# Side chains at the interface: a nanobody against a TubC docking domain protein

The target was a TubC N-terminal docking domain-containing protein from a Bacillota bacterium, and the binder was a 122-residue nanobody.

Target sequence, possibly a single domain of the protein: MVQLNAEDIIRGLKRLKSLAKQDILISSRAPDPELWLKTATARKEKYEALITLVEEHGVQRAYQIALDDYASLVALVPPDSDGSLTYAKGEEQALEIFFKTLGLNGDTLQDARSNRVEVGGA

Starting design: QVQLQESGGGLVQAGGSLRLSCAASGTTSGFNAMGWYRQAPGKERELVASIIREGRTYYADSVKGRFTISRDNAKNTVYLQMNSLKPEDTAVYYCAVGFSRSLTNEEFYQYWGQGTQVTVSS

A model of the two together, with the target as the first chain:
């Protein structure tokens, strides 16, 4: 994995945040505007959170928190939720892009998801 | 630059009710876990209740059936409705928020309030 310094990571995250903001602005033109708006909003907010984590806690701690967050996405498949996973889908997209920026591959991401057993358990 | 503002604490007779509120503000709004911890004099801090963005909750056994946690995602605010209060509930109550959906692991709550005193008299 190529190690990037915090400055480079934050610059990349700010660029990704800008792209998500653009997707919000054009969401009314999408084939499914509500889905587009919700996923783009979730990506924007996730990139904001990641910038804050890197700035305040450093790259390694931000990575640990992001991995835990990503692993919890499997536990969010509630059997009867309607539409509630759209925001989580946008968060998943943002986290996957972030990890690829850090040089992580698909096998590592799959391992992180499989290691989380349940949300809200001990 | 995340700030938590707690309110609603105070003095109340046993059997009474209080409602705590905690608003999170700052440069980001992507909190996935919100919760309340408490610490009584001479005791370790303990998790009282927590909730994730999608509504799944945790309650300590000592408060089940008496306390209700809820959140308003648009306002980044978490609430604790405390009914049937007992002298044993006397403690400083702390709001905590985190970016992952870990309900019970204290290390994944990145931001903490200053605490609000709850005192339950006989």
């Amino acid at each position: 994995m190529v190690q990037l310094n915090a400055e480079d990571i934050i610059r990349g995250l700010k660029r990704l945040k800008s792209l998500a903001k653009q997707d919000i602005l054009i969401s009314s033109r999408a084939p499914d505007p509500e889905l587009w708006l919700k996923t783009a909003t979730a990506r924007k907010e996730k990139y904001e959170a990641l910038i804050t984590l890197v700035e305040e806690h450093g790259v390694q701690r931000a990575y640990q928190i992001a991995l835990d967050d990503y692993a919890s996405l499997v536990a969010l498949v509630p059997p009867d939720s309607d539409g509630s996973l759209t925001y989580a889908k946008g968060e998943e997209q943002a986290l996957e892009i972030f990890f690829k920026t850090l040089g992580l591959n698909g096998d590592t991401l799959q391992d992180a998801r499989s290691n989380r057993v349940e949300v809200g358990g001990a | 630059q995340v700030q938590l503002q707690e309110s609603g604490g105070g003095l109340v007779q046993a059997g009474g009710s209080l409602r705590l509120s905690c608003a999170a503000s700052g440069t980001t709004s992507g909190f996935n876990a919100m919760g309340w911890y408490r610490q009584a004099p001479g005791k370790e801090r303990e998790l009282v209740a927590s909730i994730i963005r999608e509504g799944r909750t945790y309650y300590a056994d000592s408060v089940k059936g008496r306390f209700t946690i809820s959140r308003d995602n648009a306002k980044n605010t978490v609430y604790l409705q405390m009914n049937s209060l007992k002298p044993e509930d006397t403690a400083v109550y702390y709001c905590a928020v985190g970016f992952s959906r870990s309900l019970t692991n204290e290390e994944f709550y990145q931001y903490w309030g200053q605490g609000t005193q709850v005192t339950v008299s006989s």

All structures and binding outcomes here were predicted, and none was checked by experiment. Numbering runs sequentially along each chain, without an antibody scheme.

The starting design sat against a largely helical, acid-rich surface. In CDR3, F99 rested on target A49 and L53, S100 hydrogen-bonded to target D68, and R101 formed salt bridges with target D69 and E91. Farther along, F108 lay against target I65 and D68, and Y111 reached target E56. CDR1 met target E48 and E91, while CDR2 met target L76 and Y87. Each step modified the incumbent, the best design up to that point.

## 1. R101E

The predicted effect of R101E on binding was strongly negative. The CDR3 arginine had paired with target D69 and E91, whereas the glutamate variant could not be placed reliably on the target. Repulsion between acids was the likely cause.

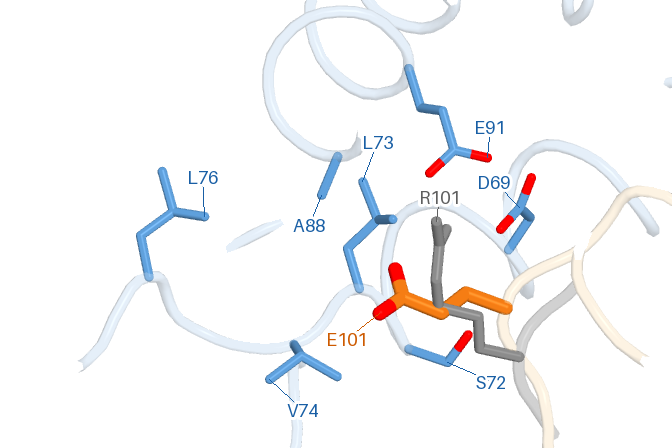
R101E, with the old side chain in gray, the new one in orange, and target residues including D69, S72, L76 and E91 in blue. In every panel, a dashed line is a polar contact in that particular model; the discussion ignores those that don't recur across predictions.

## 2. R101H

The R101H variant was predicted to bind more strongly than the incumbent, and replaced it. Histidine gave up the salt bridges but hydrogen-bonded to target D69 through both backbone and side chain. It also kept contact with target S72 and L76 and added L73, so a compact polar ring apparently suited this partly acidic, partly nonpolar site. In CDR1, S29 and the G30 backbone gained hydrogen bonds to target E48 and K46, respectively.

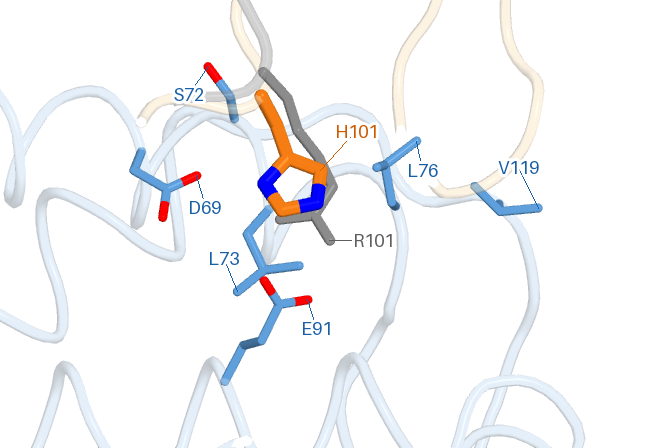
R101H beside target D69, S72, L73, L76 and E91.

## 3. T104S

For the T104S variant, computed binding strength stayed about the same. Neither side chain at this CDR3 position made lasting contact with the target, and threonine was retained.

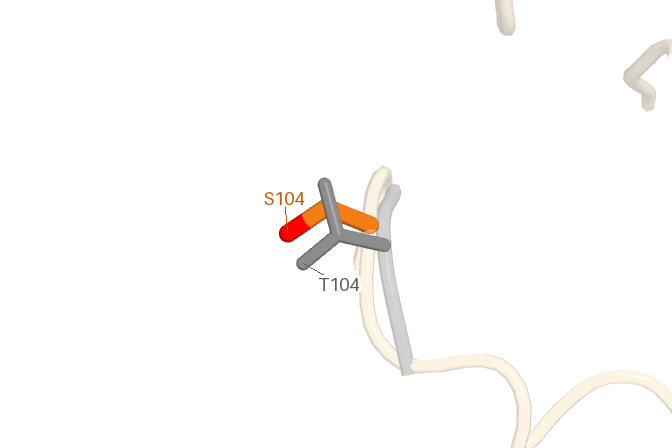
T104S, with no target residue near enough to draw.

## 4. R53K

Compared with the incumbent, the binder carrying R53K showed a loss of predicted affinity. The CDR2 lysine stayed against target Y87, adding a hydrogen bond to it and a salt bridge to target E45. However, G30 lost its bond to target K46, and F31 left target A49 and L53. These CDR1 losses may have outweighed the gains.

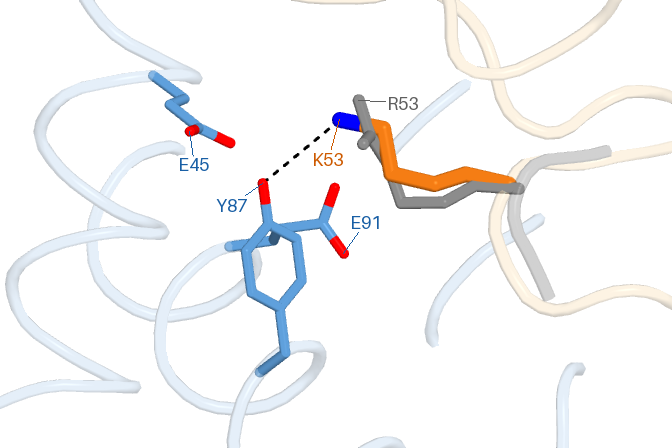
R53K with target E45, Y87 and E91.

## 5. S29A

As a result of S29A, modelled affinity decreased. The CDR1 serine had touched target E45 and hydrogen-bonded to E48, while alanine, lacking a hydroxyl, simply rested on target E48 and A49. Neighboring G30 and F31 lost contacts too, and new polar interactions elsewhere apparently did not compensate.

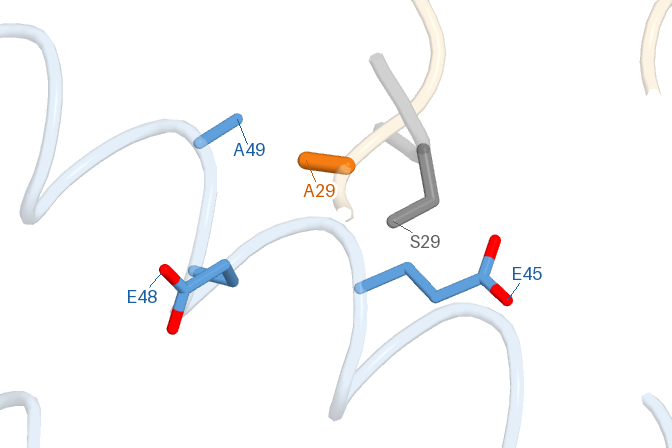
S29A near target E45, E48 and A49.

## 6. S102P

S102P was expected to lower affinity sharply. The CDR3 serine had hydrogen-bonded to target D68 and S72, but proline only grazed target E118, and S100 also lost its bond to target D68. Proline has no hydrogen-bond donor and restricts the backbone, which probably distorted this stretch.

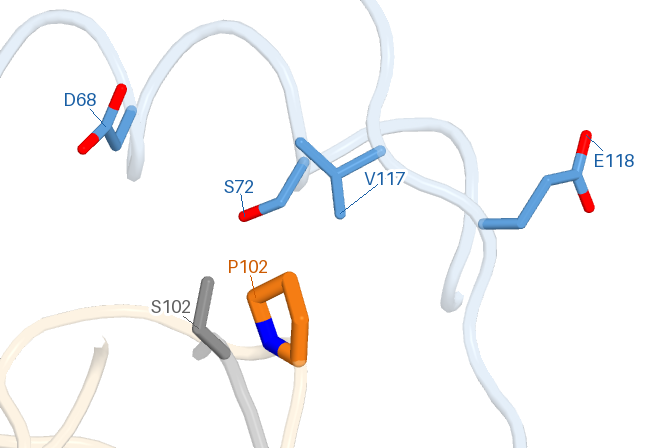
S102P with target D68, S72, V117 and E118.

## 7. R53I

The computed effect of R53I on binding was strongly negative. Arginine had lain against target Y87, whereas isoleucine found no stable partner, and S29, G30 and F31 each lost contact with part of the target. The shorter, branched side chain may have lacked the reach that arginine and lysine shared.

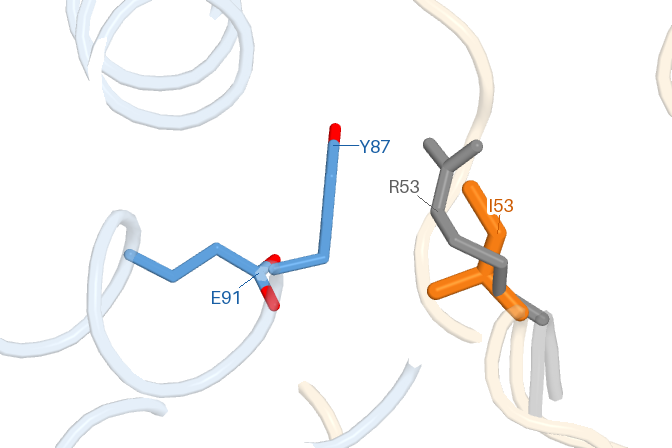
R53I beside target Y87 and E91.

## 8. G30P

The G30P variant was modelled as a weaker binder than the incumbent. Proline exchanged the glycine's backbone hydrogen bond to target K46 for contact with target E45, and F31 came away from target A49 and L53. CDR1 may have needed glycine's flexibility to seat itself.

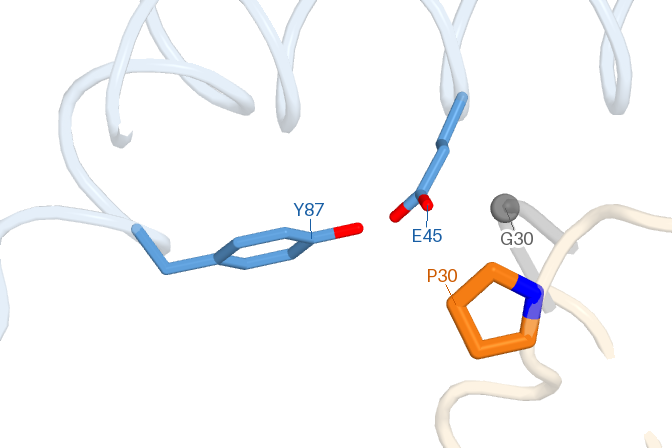
G30P near target E45 and Y87, with the old binder overlaid on the new pose.

## 9. S100Y

For the S100Y variant, predicted binding strength shrank greatly. The CDR3 serine had hydrogen-bonded to target D68 and the backbone of D69. With tyrosine, no dependable bound arrangement emerged, suggesting too little room for an aromatic ring.

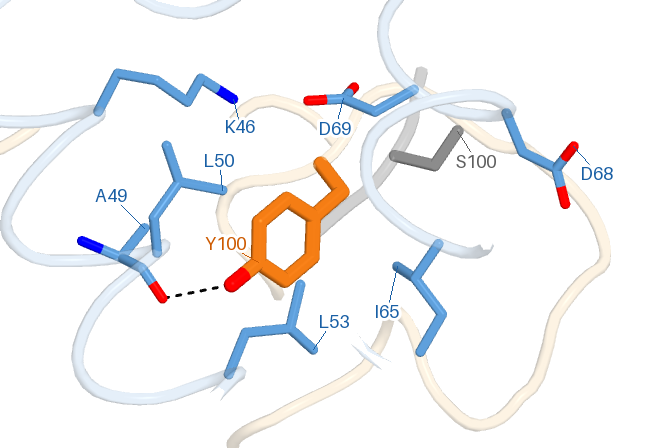
S100Y among target residues including L53, I65, D68 and D69.

## 10. F31L, F99H and E107W

Relative to the incumbent, the binder carrying F31L, F99H and E107W lost predicted affinity. In CDR1, leucine failed to keep the hold that F31 had on target A49 and L53. In CDR3, F99 had covered a broad, mostly nonpolar target patch including A49, L50, L53 and I65, of which histidine retained only A49 and L53. W107 kept the backbone bond to target R61 and also leaned on that residue. Reduced hydrophobic packing was a plausible cause, but no substitution was tested alone.

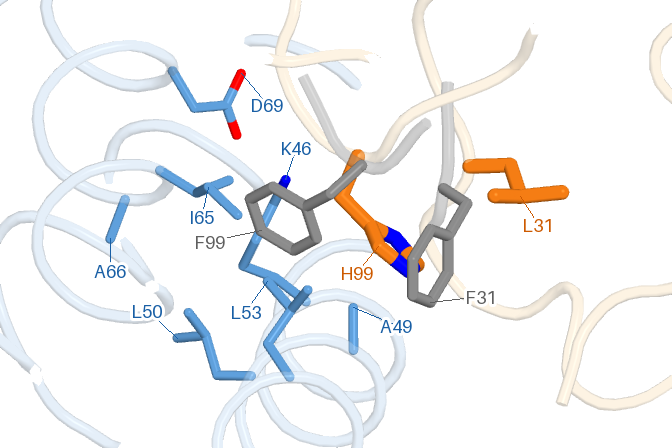
F99H and F31L with target residues including A49, L50, L53 and I65.

## 11. S100A

With S100A, computed affinity decreased. Alanine still touched target D69 but lost the hydrogen bonds to D68 and the D69 backbone. The penalty was milder than for tyrosine, consistent with a site that favored both small size and a hydroxyl.

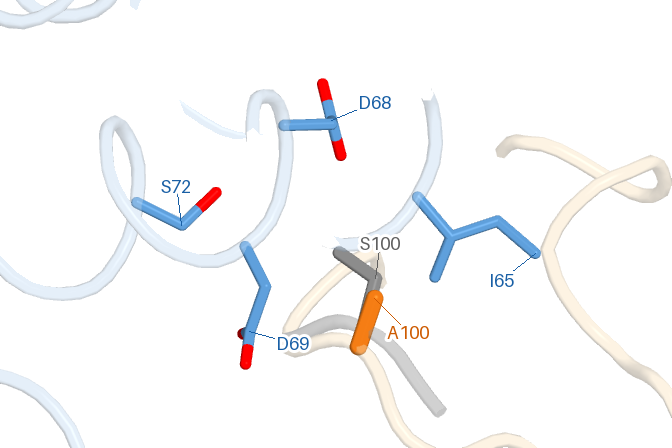
S100A beside target I65, D68, D69 and S72.

## 12. G30D

G30D was expected to lower affinity greatly. The backbone bond to target K46 disappeared, aspartate sat near the similarly charged target E45, and F31 and F99 lost packing. Repulsion probably added to the cost of replacing glycine already seen with proline.

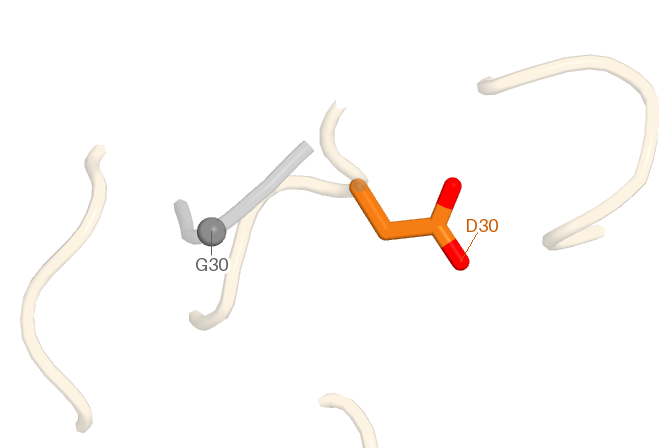
G30D, with the old binder overlaid on the new pose and no target residue close enough to draw.

## 13. R56V, N105R and F108M

The combined effect of R56V, N105R and F108M on predicted binding was positive, and all three joined R101H in the incumbent. In CDR3, N105 had lacked a regular partner, whereas arginine formed a salt bridge with target D68. M108 preserved the packing on target I65 and D68. In CDR2, V56 only brushed target L76, where arginine had rested.

The salt bridge may have helped, although the substitutions were never separated. The gain came even though S29 lost its hydrogen bond to target E48, and S102 its bonds to target D68 and S72.

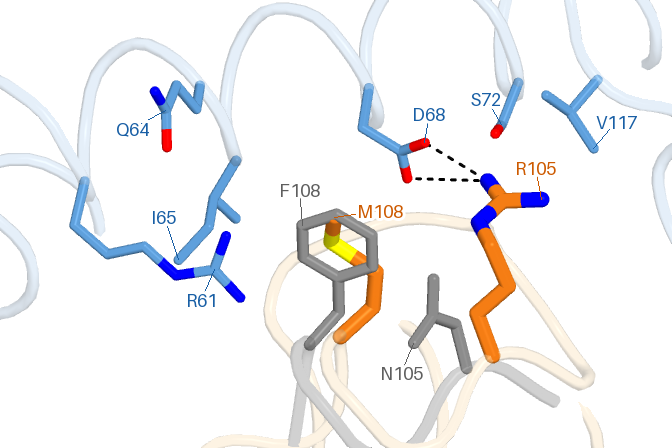
F108M and N105R with target residues including R61, I65 and D68.

## 14. Y111G

The Y111G variant was predicted to be a far weaker binder than the incumbent. This tyrosine at the end of CDR3 had both packed against and hydrogen-bonded to target E56. Glycine did neither, and may also have loosened the loop.

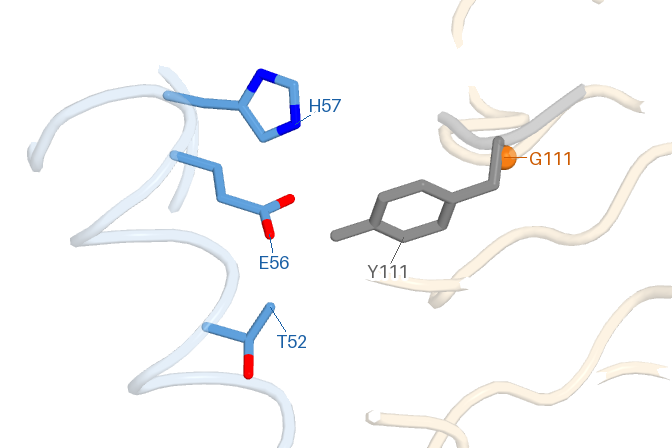
Y111G near target T52, E56 and H57.

## 15. T28I

For the T28I variant, modelled binding strength grew, and the substitution was carried forward. Neither residue at this CDR1 position touched the target consistently, so the contacts did not explain the gain.

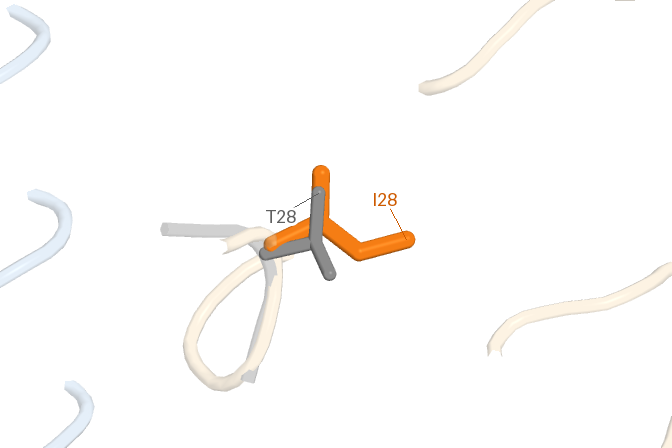
T28I, with no target residue within drawing distance.

## 16. S100I

Compared with the incumbent, the binder carrying S100I showed a large loss of predicted affinity. Isoleucine pressed against target I65, D68 and D69 without serine's hydrogen bonds. R105 lost its salt bridge to target D68, and M108 left target I65. As with tyrosine, bulk seemed to cost more than the missing hydrogen bonds alone.

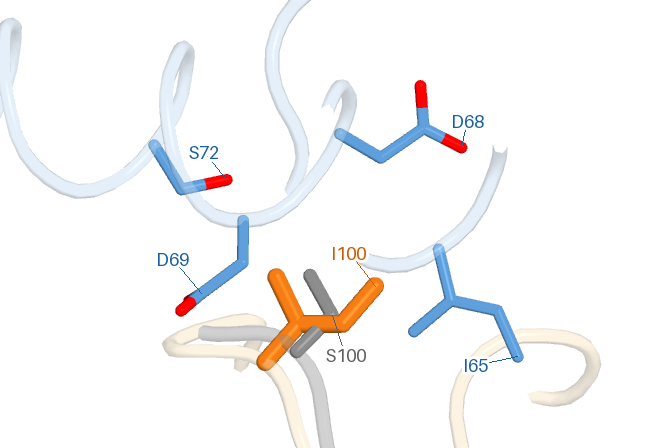
S100I with target I65, D68, D69 and S72.

## 17. F99Y

As a result of F99Y, predicted affinity decreased, and the incumbent stood. Phenylalanine had contacted target K46, A49, L50, L53, I65 and D69, but tyrosine kept only A49 and L53. G30 and F31 lost contacts as well. The added hydroxyl was probably hard to accommodate in this mostly nonpolar patch.

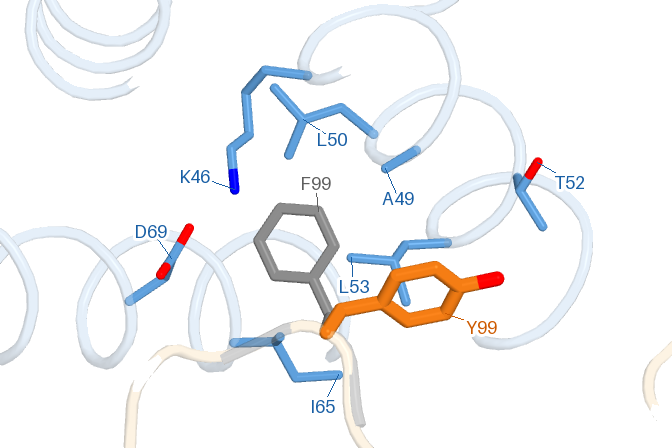
F99Y among target residues including K46, A49, L50, L53 and I65.

## The final design and what the target wanted

The best design carried T28I, R56V, R101H, N105R and F108M. It was predicted to bind far better than the start, with a confidently modelled interface.

Final sequence: QVQLQESGGGLVQAGGSLRLSCAASGTISGFNAMGWYRQAPGKERELVASIIREGVTYYADSVKGRFTISRDNAKNTVYLQMNSLKPEDTAVYYCAVGFSHSLTREEMYQYWGQGTQVTVSS

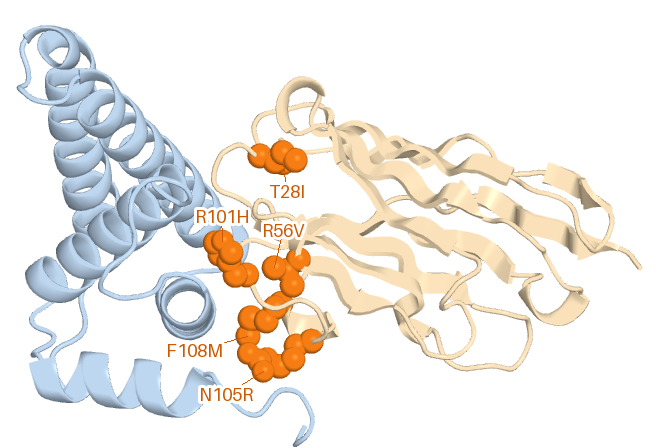
The final complex, with the target in pale blue, the binder in pale orange, and side chains that differ from the start as orange spheres.

The predictions favored an interface carried by CDR3. They preferred a nonpolar aromatic at binder position 99 against target A49, L50, L53 and I65, a small hydroxyl side chain at 100 against target D68 and D69, and histidine at 101 between target D69 and L73. Tyrosine at 111 held target E56. Arginine at 105, reaching target D68, was favored as part of a group with V56 and M108.

In the other loops, the models preferred serine at 29, glycine at 30 and arginine at 53, with F31 seated on target A49 and L53. Isoleucine at 28 helped for no evident reason.

The predictions argued against acids at 30 or 101, proline at 30 or 102, bulk at 100, a more polar ring at 99, and removal of the side chain at 111. They also cautioned against judging a substitution by its new contacts alone, since several variants gained hydrogen bonds or salt bridges yet fared worse as G30 and F31 lost their hold.